Side-chain edits in a nanobody directed at a zinc-ribbon domain-containing protein

The target, a zinc-ribbon domain-containing protein: MIIIGWGHQKLKRLGPVQKLLCPNCRNEDFWELRQIGTWFTFFFIPIFPYSSQSYLCCPICGASRQVEGSELESCRAQAEQNMARLKETG

The starting nanobody, numbered sequentially along its chain: EVQLVESGGGLVQAGGSLRLSCAASGSYIMDYNLRWYRQAPGKQRELVASILRHGRTYYVDSVKGRFTISRDNAENTLYLQMNSLKPEDTAVYYCWDDGDEDVGPGYWGQGTQVTVSS

All structures and binding outcomes here were computed rather than measured.

The first mutant carried D31K, Y58H and D98N, and was expected to reduce affinity sharply. In the starting nanobody, Y58 of CDR2 lay against target N27, D29 and I60, hydrogen bonding to D29 and the E28 backbone. D98 of CDR3 formed salt bridges with target R13 and R34, while D31 only grazed R13. No reliable pose emerged, but the shorter ring and neutralized carboxylate plausibly weakened both sites.

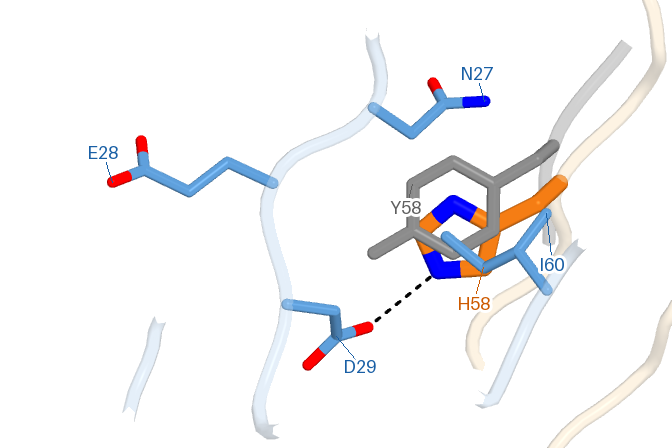
Y58H near target N27, E28, D29 and I60, with the old side chain gray, the new one orange and target residues blue. The close-ups each come from a single predicted structure, whose polar contacts are dashed; the discussion ignores those that don't recur across predictions.

The mutant with R53S, H54N and D100E came out behind in the prediction. Serine removed a positive charge near target R13, but neither it nor N54 made steady contact. In CDR3, E100 gave up the aspartate's salt bridge to target R13 and merely brushed L11. Nanobody Y58 also lost its backbone hydrogen bond to the target.

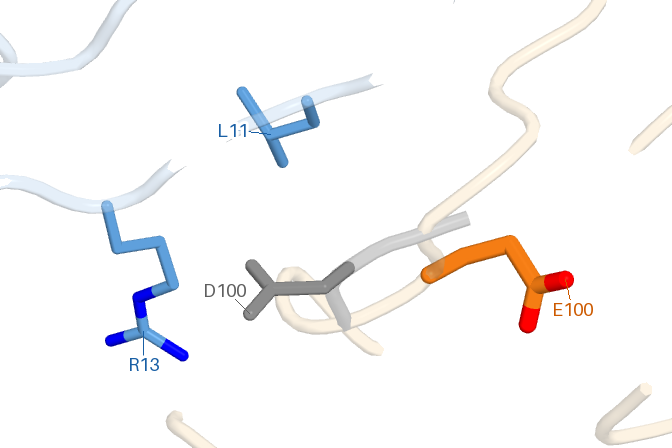
D100E beside target L11 and R13.

N33V, R35W and D102Y together were computed to be strongly unfavorable. In CDR1, N33 had hydrogen bonded to target E32, and R35 had bonded to the backbone of target P59 and I60 while resting on I60 and C61. D102 had paired with target K10. The replacements probably could not reproduce these polar contacts, though their placement was uncertain.

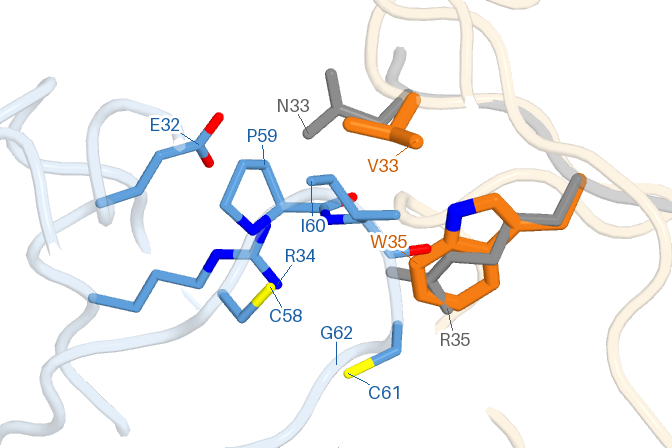
R35W and N33V laid onto the earlier pose, near target E32, R34 and the C58–G62 stretch.

With R35V, L52F and D98L, the modelled interaction got much weaker. Valine lacked arginine's reach to the target backbone, and leucine could not pair with target R13 and R34. Phenylalanine may also have crowded the spot where L52 of CDR2 met target D29, P59 and I60, but there was no dependable pose to confirm this.

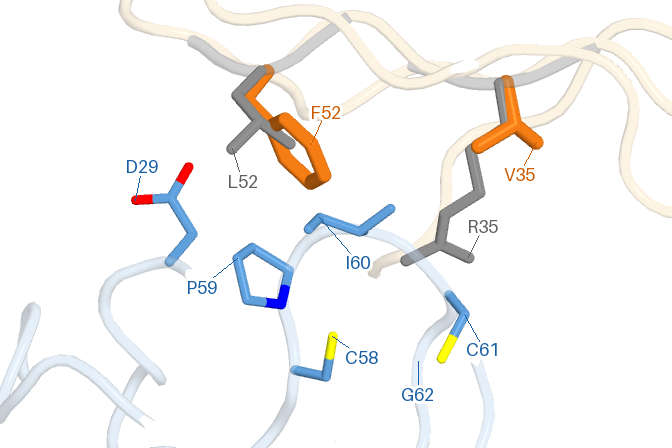
L52F and R35V laid onto the earlier pose, near target D29 and C58–G62.

For Y32E, S50M and L52Y, the predicted effect was strongly negative. Nanobody Y32 had only skimmed target R13, whereas S50 sat against target I60 and hydrogen bonded to its backbone. Methionine removed that hydroxyl and, along with tyrosine, added bulk beside the target's P59–C61 loop. Crowding was a possible cause, as the mutant found no clear position.

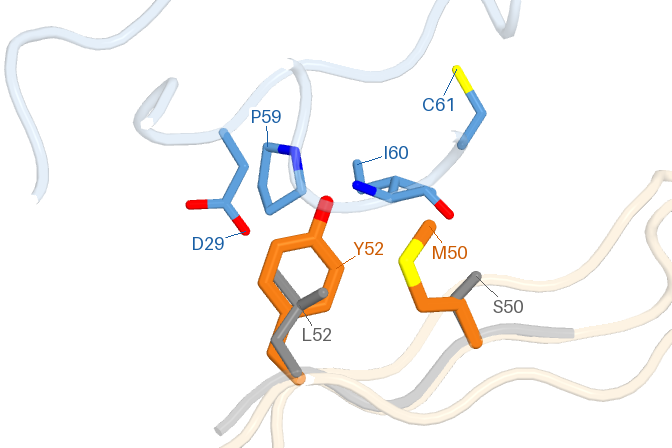
L52Y and S50M laid onto the earlier pose, near target D29, P59, I60 and C61.

R35Y, G99W and V103S were expected to reduce affinity. Y35 lay along target P59 to G62, keeping the backbone bond to P59 but not to I60, and W99 settled on target L11. However, S103 lost valine's packing on target Q9 and L11 and its backbone bond to Q9, and nanobody N33 let go of target E32. The added aromatic contacts apparently did not compensate.

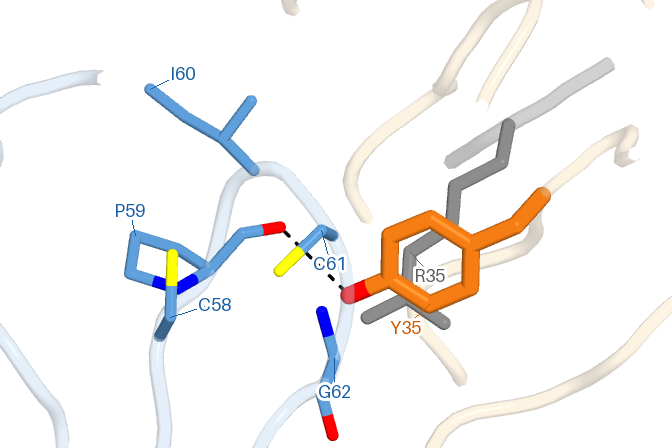
R35Y against target C58, P59, I60, C61 and G62.

The mutant combining R35Y, D98S and V103Y also fell behind in the prediction. Serine removed the charge facing target R13 and R34, and tyrosines replaced both the arginine at the target loop and the compact valine on L11. With the pose unresolved, the contributions could not be separated.

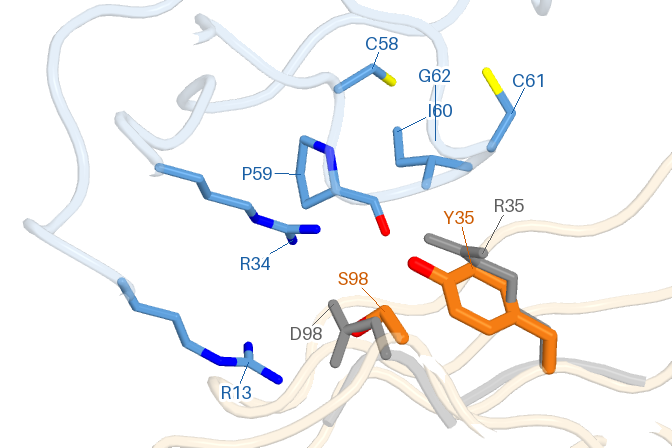
R35Y and D98S laid onto the earlier pose, near target R13, R34 and C58–G62.

Y58H, D102T and V103N were computed to be unfavorable. Histidine again shortened the ring that spanned target N27 to I60, threonine removed the charge paired with target K10, and asparagine put a polar group where valine had touched target L11. Any of these could have mattered, and no trustworthy pose was obtained.

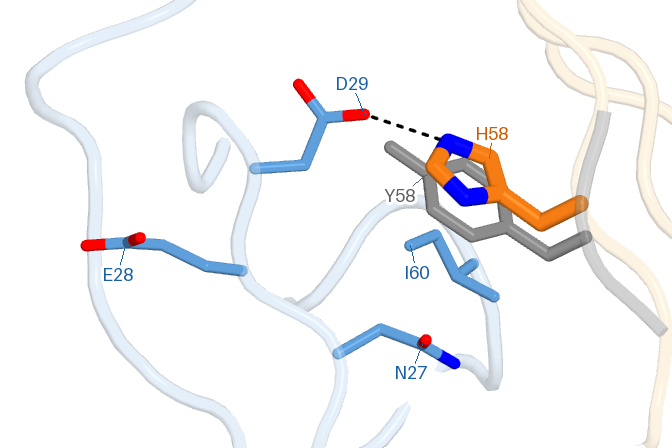
Y58H beside target N27, E28, D29 and I60.

D31R, D98N and G99R made the modelled interaction far weaker. Nanobody D31 and G99 had both been at the edge of target R13, so the edits brought positive charges toward an arginine while neutralizing its partner, D98. Repulsion was a reasonable inference, although the new contacts could not be established.

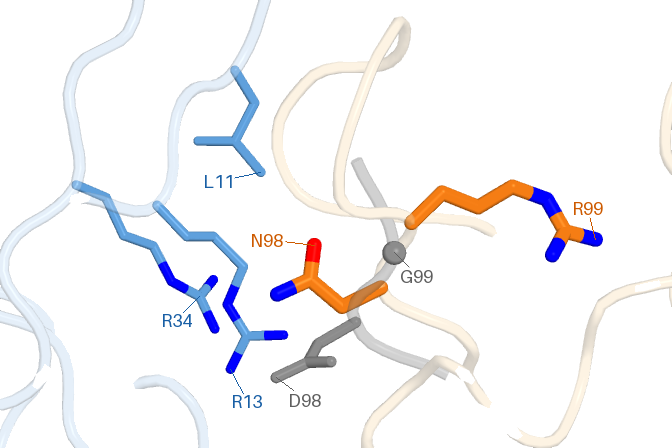
D98N and G99R near target L11, R13 and R34.

The CDR3 edits D100E, E101L and V103I were expected to enhance affinity. The loop's contacts shifted: I103 packed on target I36 and Y55, where valine had touched Q9 and L11, and nanobody D102 exchanged target K10 for R34 as its salt-bridge partner. E100 again lost the bridge to target R13, and L101 made no steady contact. Burying isoleucine on a hydrophobic strand surface may have helped, though no edit was tested alone. This mutant replaced the starting nanobody as the current lead.

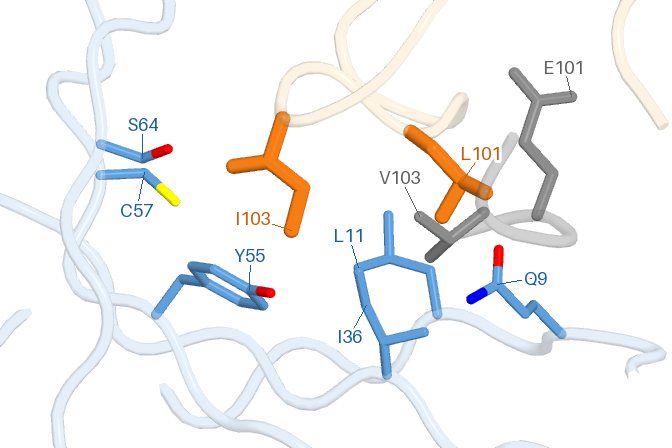
V103I and E101L, with the old binder laid onto the new pose, near target Q9, L11, I36, Y55, C57 and S64.

Adding I29D, T57I and D102E to the current lead had a negative predicted effect. Nanobody positions 29 and 57 had no lasting target contact before or after. E102 lost the bridge to target R34 and only brushed H8 and Q9. Nanobody Y32 gained contacts with target R13 and E32, but R53 lost a salt bridge to target E32 and Y58 lost its hold on target D29, perhaps the costlier changes.

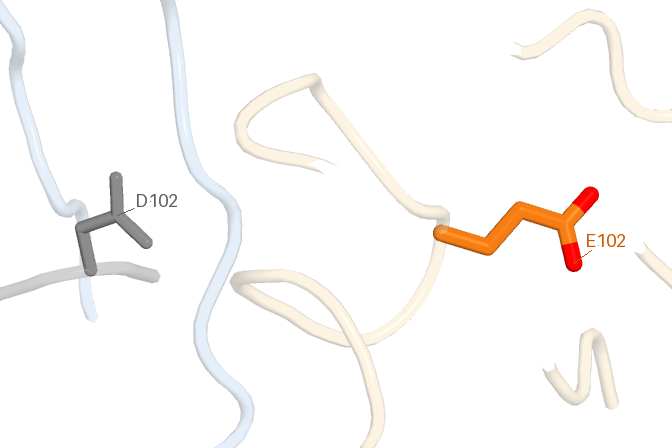
D102E, with the old binder laid onto the new pose and no target residue close enough to be drawn.

The mutant bearing S50M, L52R and G99A came out far behind the current lead in the prediction. It gave up serine's hydrogen bond to the target I60 backbone and put a long, charged side chain where leucine had covered target P59 and I60. No convincing pose resulted, again suggesting little tolerance for larger residues there.

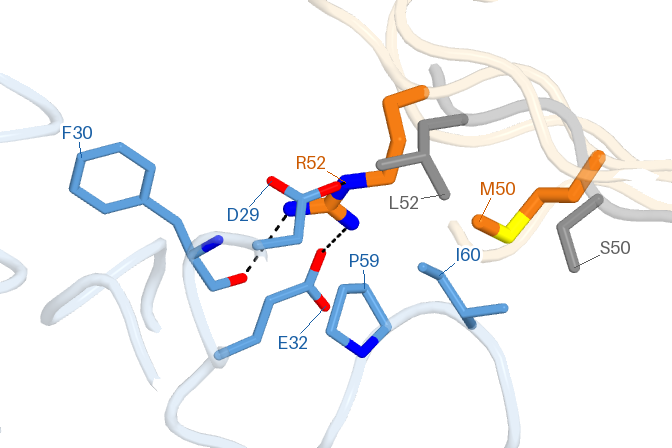
L52R and S50M near target D29, F30, E32, P59 and I60.

R35Y, Y58H and D98W were expected to reduce affinity greatly. R35 had been close to the like-charged target R34, but it also bonded to the target I60 backbone. The mutant altered that anchor, shortened the ring on target D29 and replaced the carboxylate between target R13 and R34 with a bulky indole. Its placement remained uncertain.

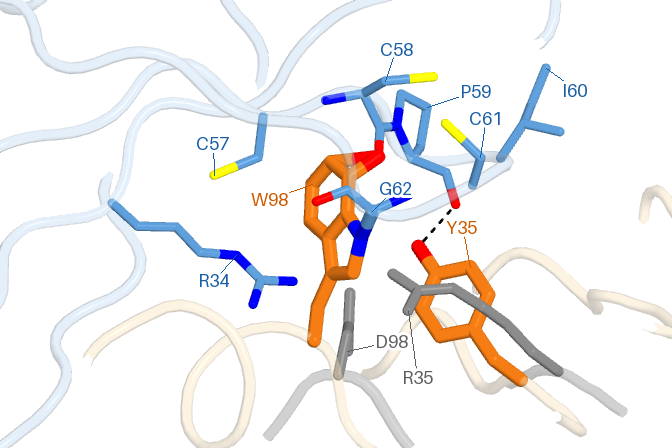
D98W and R35Y near target R34 and C57–G62.

With H54N, D102E and G106L, the modelled interaction got stronger. Nanobody positions 54 and 106 made no steady target contact before or after, and E102 traded the bridge to target R34 for a glancing touch on C61 and G62. The edited residues' own contacts therefore did not explain the gain. A likelier source was nanobody L101, which now packed on target L11, R34 and Y55, while I103 left target I36. H54N and D102E had each appeared in a less favorable mutant, so their value was uncertain. All three edits were carried into the current lead.

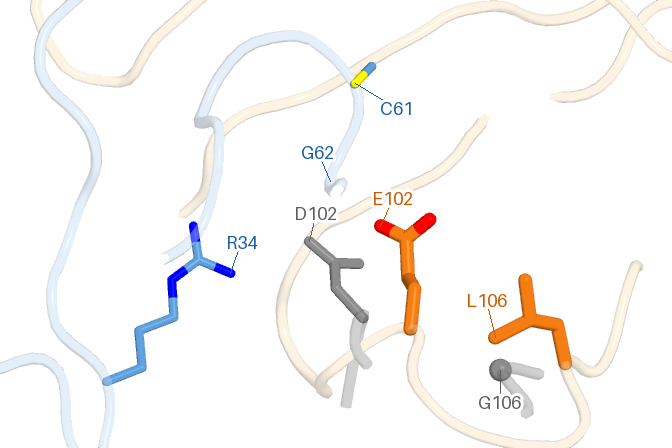
D102E and G106L, with target R34, C61 and G62.

S50H, Y58R and D98N were computed to be highly unfavorable. Histidine added bulk where serine fitted against target I60, arginine removed the aromatic ring over target N27, D29 and I60, and asparagine again neutralized the partner of target R13 and R34. These were plausible costs, but the model gave no reliable pose.

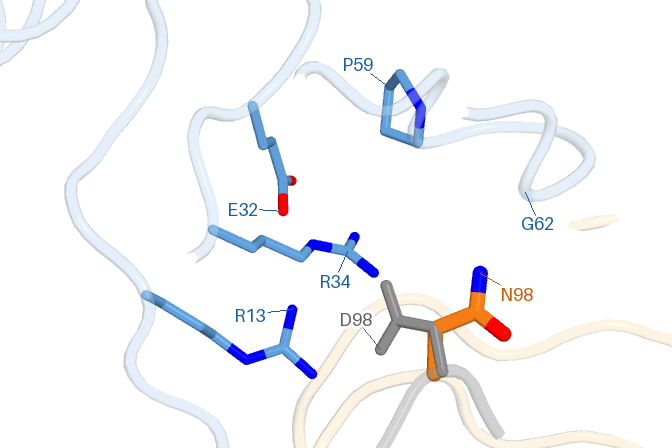
D98N laid onto the earlier pose, near target R13, E32, R34, P59 and G62.

For Y32F, L52F and Y58S, the predicted effect was large and negative. Nanobody Y32 had made only marginal contact with target R13. Phenylalanine enlarged the residue on target P59 and I60, and serine was probably too short to preserve tyrosine's packing or its bonds to target E28 and D29. The pose was again unresolved.

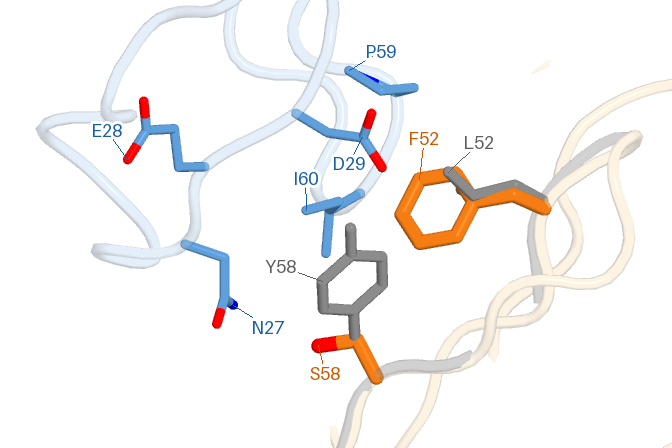
Y58S and L52F laid onto the earlier pose, near target N27, E28, D29, P59 and I60.

The best design overall carried H54N, D100E, E101L, D102E, V103I and G106L. It came out far ahead of the starting nanobody in the prediction, with an interface modelled at moderate confidence.

Its sequence: EVQLVESGGGLVQAGGSLRLSCAASGSYIMDYNLRWYRQAPGKQRELVASILRNGRTYYVDSVKGRFTISRDNAENTLYLQMNSLKPEDTAVYYCWDDGELEIGPLYWGQGTQVTVSS

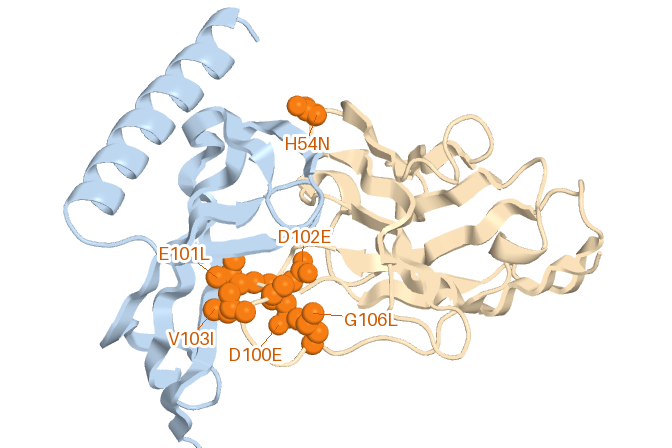
The final complex, with the target pale blue, the nanobody pale orange and side chains that differ from the start as orange spheres.

The predictions favored a close fit around the target's P59–C61 loop: a small hydroxyl at nanobody position 50, leucine at 52, and arginine at 35 to hydrogen bond with the backbone, assisted by framework Y37. They favored tyrosine at 58 across target N27, D29 and I60, and aspartate at 98 between target R13 and R34. Nanobody N33 and R53 met target E32, and R56 paired with target D29. In CDR3, aliphatic residues at 101 and 103 suited the surface formed by target L11, I36 and Y55, whereas salt bridges from 100 and 102 appeared dispensable.

Since edits always came in groups, these preferences are inferences. The predictions argued against enlarging nanobody positions 50 or 52, replacing R35 or Y58, neutralizing D98, making 103 polar, or adding positive charge near target R13.